# An antibody Fv against a Leptospira STAS domain protein

The surface that this antibody Fv covered on its target, a STAS domain protein from Leptospira, had two chemical characters. The light chain lay against a basic stretch where a strand ran into a loop. The heavy chain covered a hydrophobic patch near the target's C-terminus and the polar loops bordering it.

Target sequence: MEYIRKYSYFEIRKKTKAVEIEPLVAEVNDQVLNELNSVLAMAFYETNRHVKLEISKFDTLPFTVIEKLIKYALDLREKNRVLILSKPKPPIRKYIKTFSLEELILIL

Starting Fv sequence: VH: EVQLVQSGAEVKKPGASVKVSCKASGYTFTLYAIHWVRQAPGQGLEWIGGIEPFVNRKYYRRKFQGRVTMTADTSTSTVYMELSSLRSEDTAVYYCARGGGPIGTTVSGFGYWGQGTLVTVSS VL: DVQVTQSPSSLSASVGDRVTITCRSSQSVTDSNGDNYLSWYLHKPGKAPQLLIYDASNRASGVPDRFSGSGSGTDFTLTISSLQPEDFATYYCLQTYEYPYTFGQGTKVEIK

Co-folded model of the target and the binder:
């Protein structure tokens, strides 16, 4: 059987510069969070690429998810890699700015 | 309005080092990689390496590993390429070029280039 | 490493001719989503290289319609539909699929 896709809640694309992670859902429940952890771990340990998470579907992110992303970005930075958050809606963008995360996380 | 302006021509003896600068303007410096490409007389274009200033990540072609160092100064929006232990075959025009899109994007192609810096290595 | 070979190495042509240059890579430079990491450049002595085509088929800003690119996988083509006097130059393809980035050896287009 041809192996095509591992994840139920995320589309993964390995590009030359980054692993692109696209959520297929608009909310982060426990099942989505567990799978997000697996996807982030795969991108970190199985590639040496930057990691790009597309977040246009989310109105908000739980603070626990934001904390996880900050810790992930710090781990990437130690490897000269960056977490990229693309297309944040205004509430999330304001949150990123409020915590001065723009020096750690690339916002596109 | 994107511009990459390089330092002037250099004449060096074998065994010396050269440091070429590339000052960027007209865009957000840290969002894009800067690559270095050279052309020796009668030869084609050769990629040397590149640097991503945001994370200070560097990539060098293997034949230059150990002789090349790329650095970035974000306060002046300037990238430097230093090539050591110069040989006569290092005589070339050295170009800096900006990557096609912000780091982490798939856009190919170097759309903006410096004017070139002639480095001559002779006895 | 990805090797990139251009064909021909040189050609002679007249103004108005249709010119075709090919670029072949030793492995695919197209990712699983169909994105092509191949670009084309024009280079004249004493000037910086000029981007003509990016992502295999997209013309860069300000590049005339007579330039077009096509291809995917390992085989890519640059076409100049009607050669102009300013098009006599050396042309290069570049793969940016994986490090180290590699240029083709170049194709010199000379006036007949």
């Amino acid at each position: 059987m041809e192996y095509i896709r591992k994840y139920s809640y995320f589309e993964i694309r390995k590009k030359t510069k980054a692993v692109e992670i696209e959520p297929l859902v608009a909310e982060v429940n426990d099942q989505v969070l567990n799978e997000l952890n697996s996807v982030l771990a795969m991108a970190f340990y199985e590639t040496n690429r930057h990691v790009k998470l597309e977040i246009s579907k989310f109105d908000t992110l739980p603070f626990t998810v934001i904390e996880k992303l900050i810790k992930y970005a710090l781990d990437l930075r130690e490897k000269n890699r960056v977490l990229i958050l693309s297309k944040p809606k205004p509430p999330i963008r304001k949150y990123i700015k409020t915590f001065s995360l723009e020096e750690l996380i690339l916002i596109l | 309005e994107v511009q990459l302006v390089q330092s002037g021509a250099e004449v060096k003896k074998p065994g010396a080092s050269v440091k070429v600068s590339c000052k960027a303007s007209g865009y957000t410096f840290t969002l894009y990689a800067i690559h270095w490409v050279r052309q020796a007389p009668g030869q084609g274009l050769e990629w040397i390496g590149g640097i991503e200033p945001f994370v200070n990540r560097k990539y060098y072609r293997r034949k230059f590993q150990g002789r090349v160092t790329m650095t970035a100064d974000t306060s002046t929006s300037t990238v430097y390429m230093e090539l050591s232990s110069l040989r006569s075959e290092d005589t070339a025009v050295y170009y800096c070029a900006r990557g096609g899109g912000p780091i982490g994007t798939t856009v190919s192609g170097f759309g903006y280039w410096g004017q070139g810096t002639l480095v001559t290595v002779s006895s | 490493d990805v090797q990139v070979t251009q064909s021909p190495s040189s050609l002679s042509a007249s103004v108005g001719d249709r010119v075709t240059i090919t670029c072949r890579s030793s492995q695919s430079v197209t990712d699983s989503n169909g994105d092509n990491y191949l670009s084309w450049y024009l280079h004249k002595p004493g000037k910086a290289p000029q981007l003509l085509i990016y992502d295999a088929s997209n013309r860069a800003s300000g590049v005339p319609d007579r330039f077009s690119g096509s291809g995917s996988g390992t085989d890519f083509t640059l076409t100049i539909s009607s050669l102009q006097p300013e098009d006599f130059a050396t042309y290069y393809c570049l793969q940016t699929y994986e490090y180290p980035y590699t240029f083709g050896q170049g194709t010199k287009v000379e006036i007949k």

All structures here were predicted by computer, and all outcomes were calculated from their interfaces rather than measured. Binder residues carry H: or L: for the heavy or light chain, while target residues have no prefix. Numbering runs sequentially along each chain, without an antibody numbering scheme. Each variant was compared with its parent, the best design up to that point.

## CDR-L1 and the basic stretch

Applied to the starting design, L:asparagine 33 to aspartate was predicted to be highly beneficial for binding. The asparagine had rested against Arg13, whereas the aspartate formed salt bridges with Arg13 and Lys15. Aspartate adds negative charge with almost no change in shape, and that attraction probably outweighed repulsion from nearby Glu20. L:Asp31 also settled against Lys15, although H:Thr106 drew back from it. This variant became the parent.

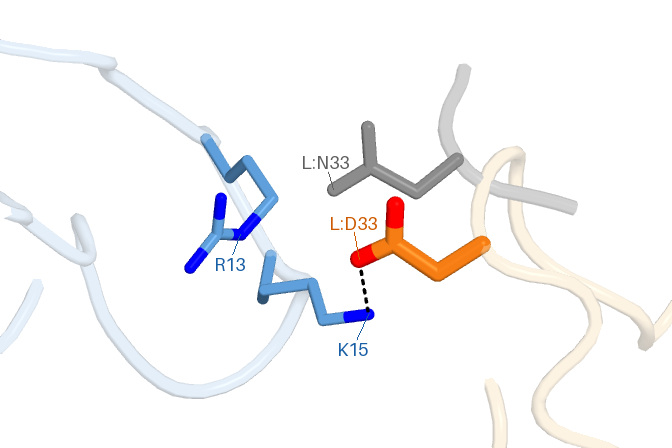
L:asparagine 33 to aspartate beside Arg13 and Lys15, with the old side chain gray, the new one orange and target residues blue. Dashes in these pictures mark polar contacts in a single prediction; the description keeps to bonds found in a majority of the models.

## The heavy-chain loops, the hydrophobic patch and its rim

Judged against the parent, H:glycine 104 to tyrosine together with L:tyrosine 37 to glutamate conferred diminished predicted binding. In CDR-H3, the glycine had only grazed Lys17, Ala18, Glu20, Lys52 and Ile84. The new tyrosine hydrogen-bonded to His50 and lay against Val82, Ile84 and Leu106, while H:Glu52 lost its packing against His50. In CDR-L1, the glutamate gave up the old ring's faint contact with Lys15 and Thr16. This variant alone could not apportion the loss, and neither mutation was kept.

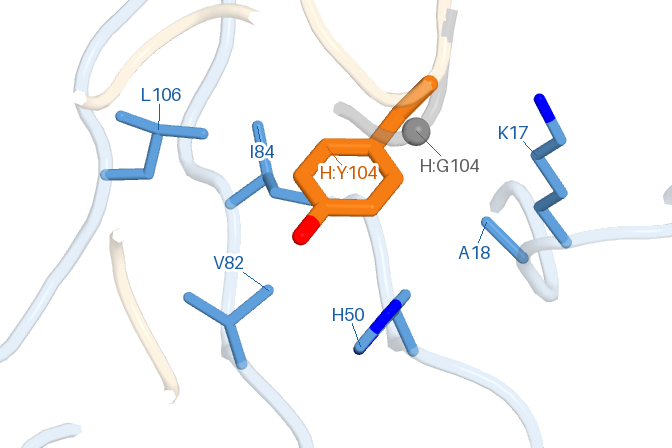
H:glycine 104 to tyrosine, shown with Lys17, Ala18, His50, Val82, Ile84 and Leu106.

In the modelled complex, H:phenylalanine 54 to tryptophan was an affinity-reducing change. This CDR-H2 phenylalanine had nestled among Val82, Glu103, Leu104, Ile105 and Leu106. Tryptophan preserved the backbone hydrogen bond to Arg77 but lost Leu104 and Ile105, suggesting that the larger ring could not seat itself as well. Phenylalanine stayed.

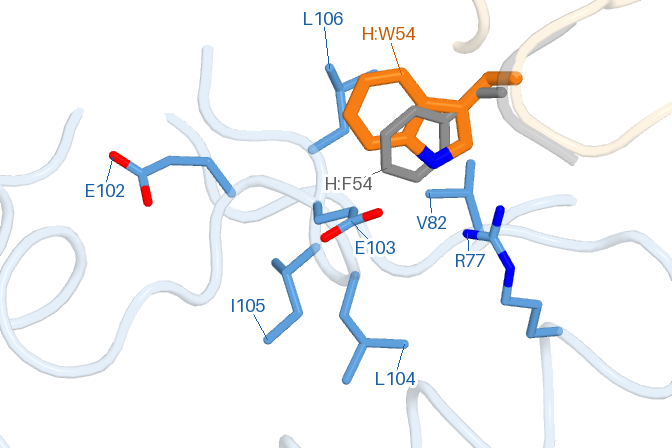
H:phenylalanine 54 to tryptophan, with Arg77, Val82 and the segment from Glu102 to Leu106.

The H:isoleucine 103 to aspartate variant was predicted to bind less favorably than the parent and was set aside. The isoleucine, in CDR-H3, had leaned on Leu106. Aspartate met Leu108 instead, and neighboring H:Pro102 lost its own contact with that leucine. Stripping water from a carboxylate beside nonpolar side chains is costly, which may explain why new contacts with Thr16 and Lys17 elsewhere did not compensate.

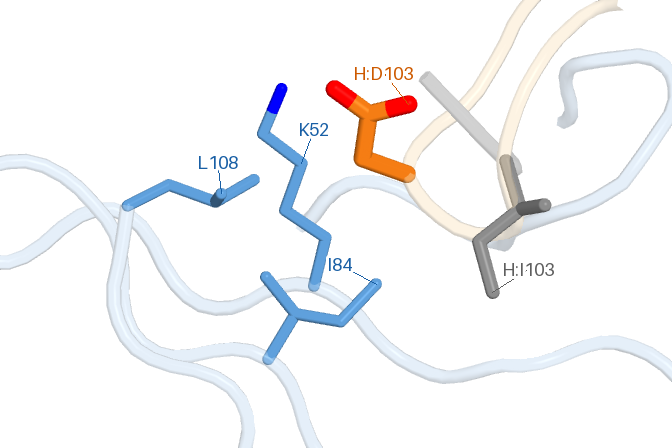
H:isoleucine 103 to aspartate near Lys52, Ile84 and Leu108, with the parent superimposed on the new pose.

H:glycine 104 to phenylalanine was predicted to be severely detrimental to binding and was dropped. The variant could not be placed reliably on the target, so there were no trustworthy contacts to compare with the glycine's light ones. Crowding by the ring was plausible but unproven.

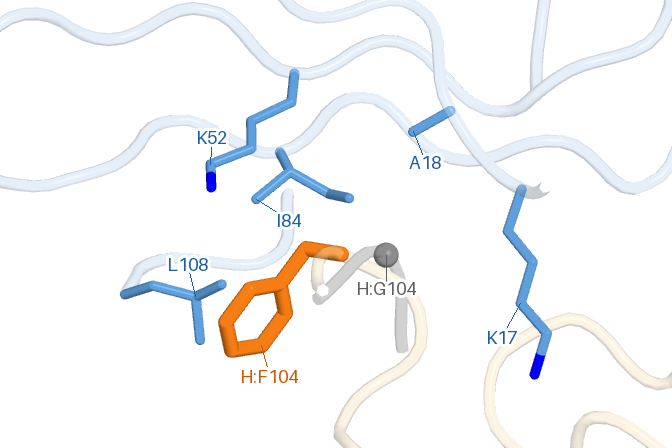
H:glycine 104 to phenylalanine, shown with Lys17, Ala18, Lys52, Ile84 and Leu108.

Relative to the parent, H:arginine 57 to glutamate conferred greatly diminished computed binding. The CDR-H2 arginine had hydrogen-bonded to the backbone of Asn48 and lain along Asn80, close to the similarly charged Arg81. Reversing the charge might look attractive, but a glutamate side chain cannot donate that hydrogen bond. With no dependable bound structure for the variant, this explanation remained tentative. Arginine was retained.

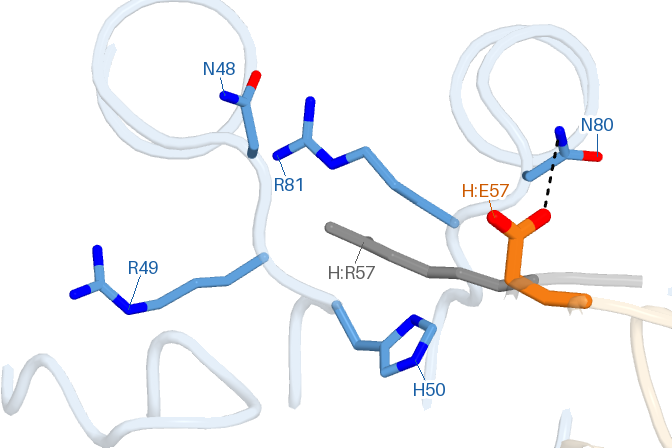
H:arginine 57 to glutamate, shown with Asn48, Arg49, His50, Asn80 and Arg81.

On its own, H:glycine 104 to tyrosine was a strongly affinity-reducing change in the model, and it was discarded. The ring pressed against His50, Val82 and Ile84, this time without a hydrogen bond to His50, and H:Pro102 came away from Leu108. Accommodating it may have strained the loop. The contacts did not make clear how adding L:Glu37 had softened the loss earlier.

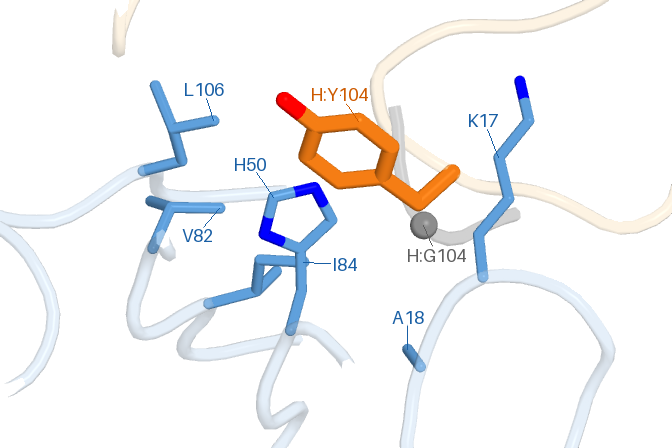
H:glycine 104 to tyrosine alone, with Lys17, Ala18, His50, Val82, Ile84 and Leu106.

## Around Lys15, Lys17 and Val82

The variant combining H:threonine 106 to serine with L:aspartate 31 to glutamate was predicted to bind more favorably than the parent. The CDR-H3 serine, like the threonine before it, merely brushed Lys15. In CDR-L1, glutamate stayed against Lys15 but exchanged the salt bridge for contact with Thr16, including a hydrogen bond to its backbone. L:Tyr37 closed onto Thr16 and Lys17, while L:Asp33 lost its bridge to Arg13. Glutamate's longer reach may have helped, but neither mutation was tested alone. Both were carried forward.

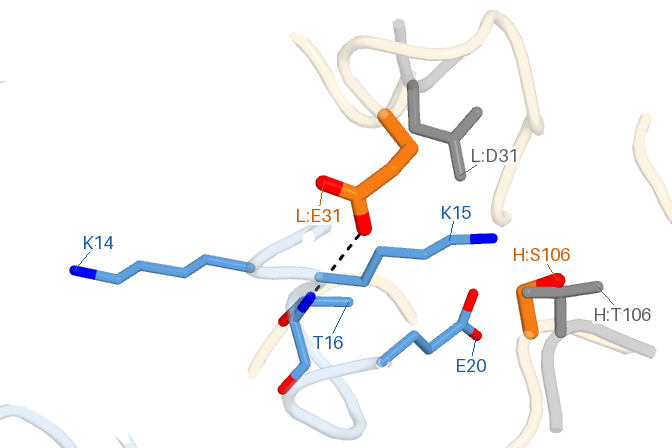
L:aspartate 31 to glutamate and H:threonine 106 to serine, with Lys14, Lys15, Thr16 and Glu20.

Applied to this new parent, H:phenylalanine 54 to threonine was predicted to be detrimental and was not adopted. The backbone hydrogen bond to Arg77 survived, but all the ring's contacts with Val82 and Glu103 through Leu106 vanished. Taken with the tryptophan result, this suggested a site well matched to phenylalanine's size.

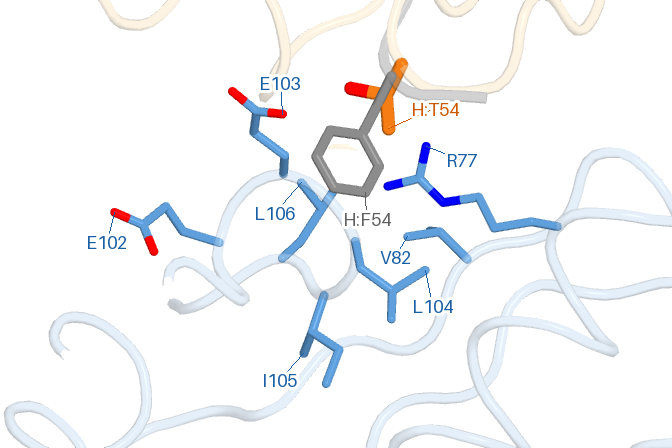
H:phenylalanine 54 to threonine, with Arg77, Val82 and the segment from Glu102 to Leu106.

Judged against the parent, L:threonine 96 to aspartate conferred essentially no change in predicted binding. Either residue at this CDR-L3 position made a backbone hydrogen bond to Lys17, so the side chain probably mattered little. The parent kept its threonine.

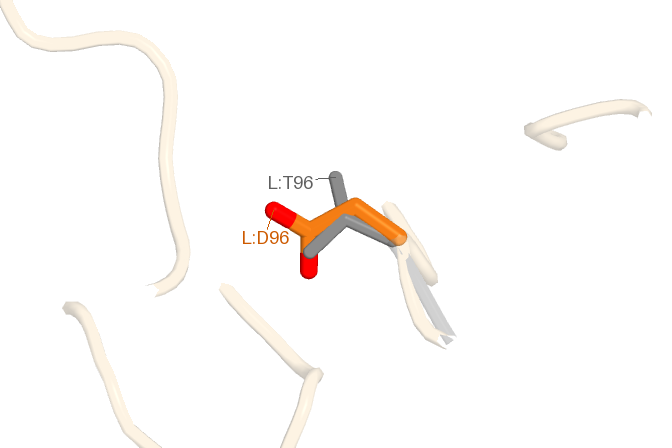
L:threonine 96 to aspartate, with no target residue near enough to be drawn.

For the modelled complex, H:glycine 104 to threonine was a sharply affinity-reducing change. Where glycine had skimmed the surface, threonine bore against Lys17. L:Tyr99 and L:Tyr101 also gained packing against that lysine, while L:Tyr37 lost Thr16 and Lys17. Since a small branched residue fared poorly, as the rings had, the loop probably depended on glycine's minimal bulk or backbone freedom. Glycine remained.

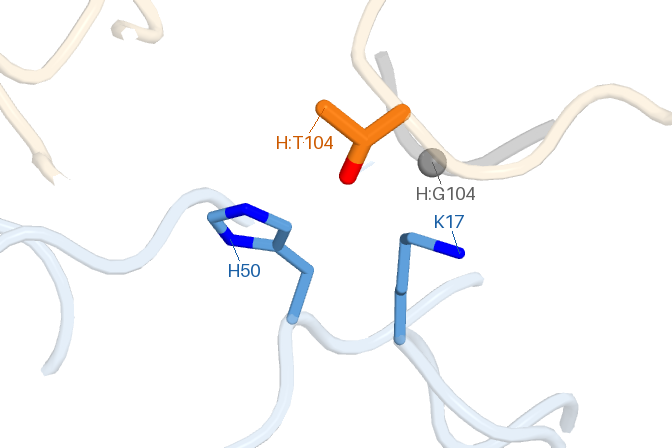
H:glycine 104 to threonine near Lys17 and His50, with the parent superimposed on the new pose.

## The polar rim and the C-terminal strand

In simulations, the H:arginine 57 to leucine variant was predicted to bind far less favorably than the parent and was rejected. Leucine still touched Asn80 but offered no hydrogen bond to Asn48. H:Val55 also lost its backbone hydrogen bond and packing with Asn80, and H:Glu52 its packing with His50. The arginine thus appeared to steady much of CDR-H2 against the target.

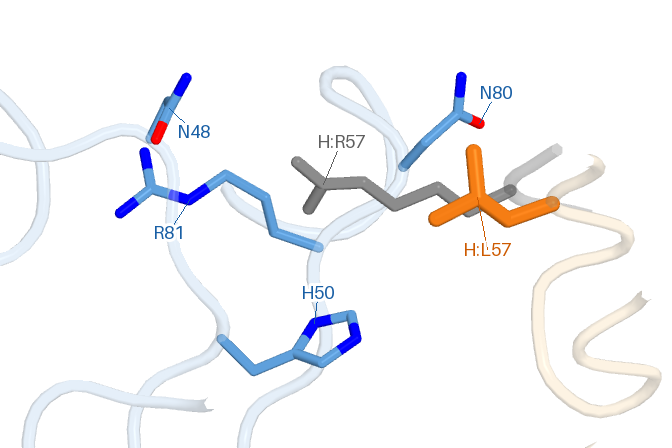
H:arginine 57 to leucine, shown with Asn48, His50, Asn80 and Arg81.

H:leucine 31 to lysine was predicted to be beneficial for binding. This CDR-H1 leucine had rested on Leu106. Lysine kept that contact and added a hydrogen bond to the backbone of Ile107, in the C-terminal strand. Its hydrocarbon stem likely stood in for leucine while its amino group reached a backbone carbonyl. The variant became the parent.

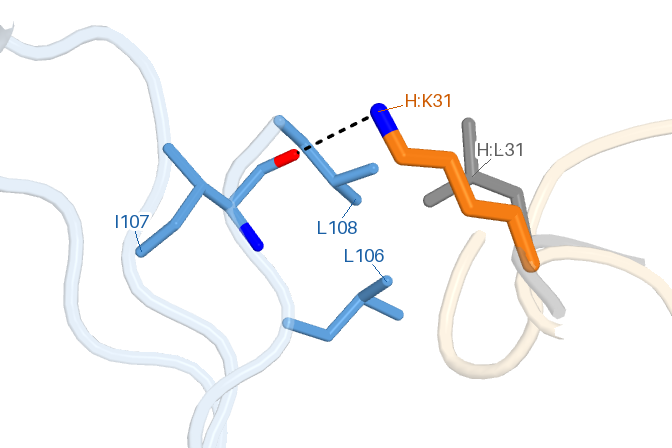
H:leucine 31 to lysine beside Leu106, Ile107 and Leu108.

Compared with that parent, H:arginine 57 to asparagine conferred much weaker predicted binding and was not kept. The shorter side chain hydrogen-bonded to the backbone of Asn80 instead of Asn48. As with leucine, H:Val55 lost its backbone bond to Asn80 and H:Glu52 its packing against His50. Donating a hydrogen bond was apparently not enough without arginine's reach.

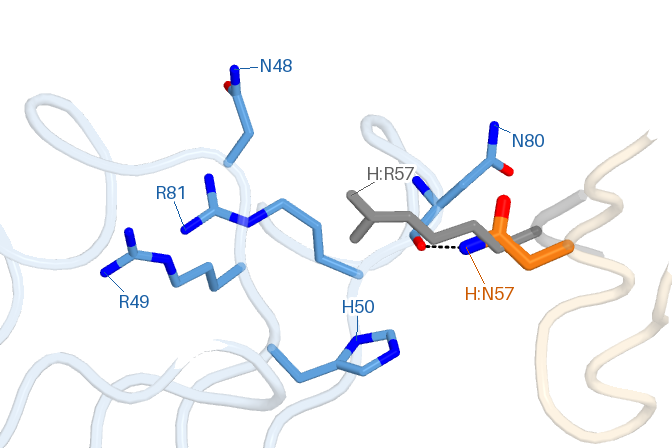
H:arginine 57 to asparagine, shown with Asn48, Arg49, His50, Asn80 and Arg81.

## The whole interface

The best design carried the new residues L:Glu31, L:Asp33, H:Lys31 and H:Ser106. It was predicted to bind far better than the start, with a confidently modelled interface.

Final Fv sequence: VH: EVQLVQSGAEVKKPGASVKVSCKASGYTFTKYAIHWVRQAPGQGLEWIGGIEPFVNRKYYRRKFQGRVTMTADTSTSTVYMELSSLRSEDTAVYYCARGGGPIGTSVSGFGYWGQGTLVTVSS VL: DVQVTQSPSSLSASVGDRVTITCRSSQSVTESDGDNYLSWYLHKPGKAPQLLIYDASNRASGVPDRFSGSGSGTDFTLTISSLQPEDFATYYCLQTYEYPYTFGQGTKVEIK

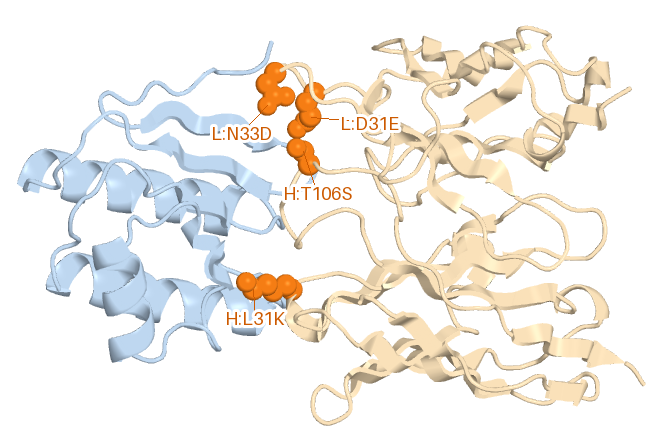
The final complex, with the target pale blue, the binder pale orange and side chains that differ from the start as orange spheres.

Along the basic stretch, the predictions favored an acidic CDR-L1, with L:Asp33 and L:Asp35 pairing with Lys15 and L:Glu31 reaching the Thr16 backbone. L:Tyr37, L:Tyr97 and L:Tyr101 completed the contacts around Thr16 and Lys17. On the hydrophobic patch, they favored the ring of H:Phe54 and the nonpolar H:Ile103, with H:Pro102 against Leu108. At its edges they favored long hydrogen-bond donors able to reach the target's backbone: H:Arg57 to Asn48 and H:Lys31 to Ile107. They argued against resizing H:Phe54, putting an acid in place of H:Ile103 and, most strongly, replacing H:Arg57 or giving H:Gly104 a side chain.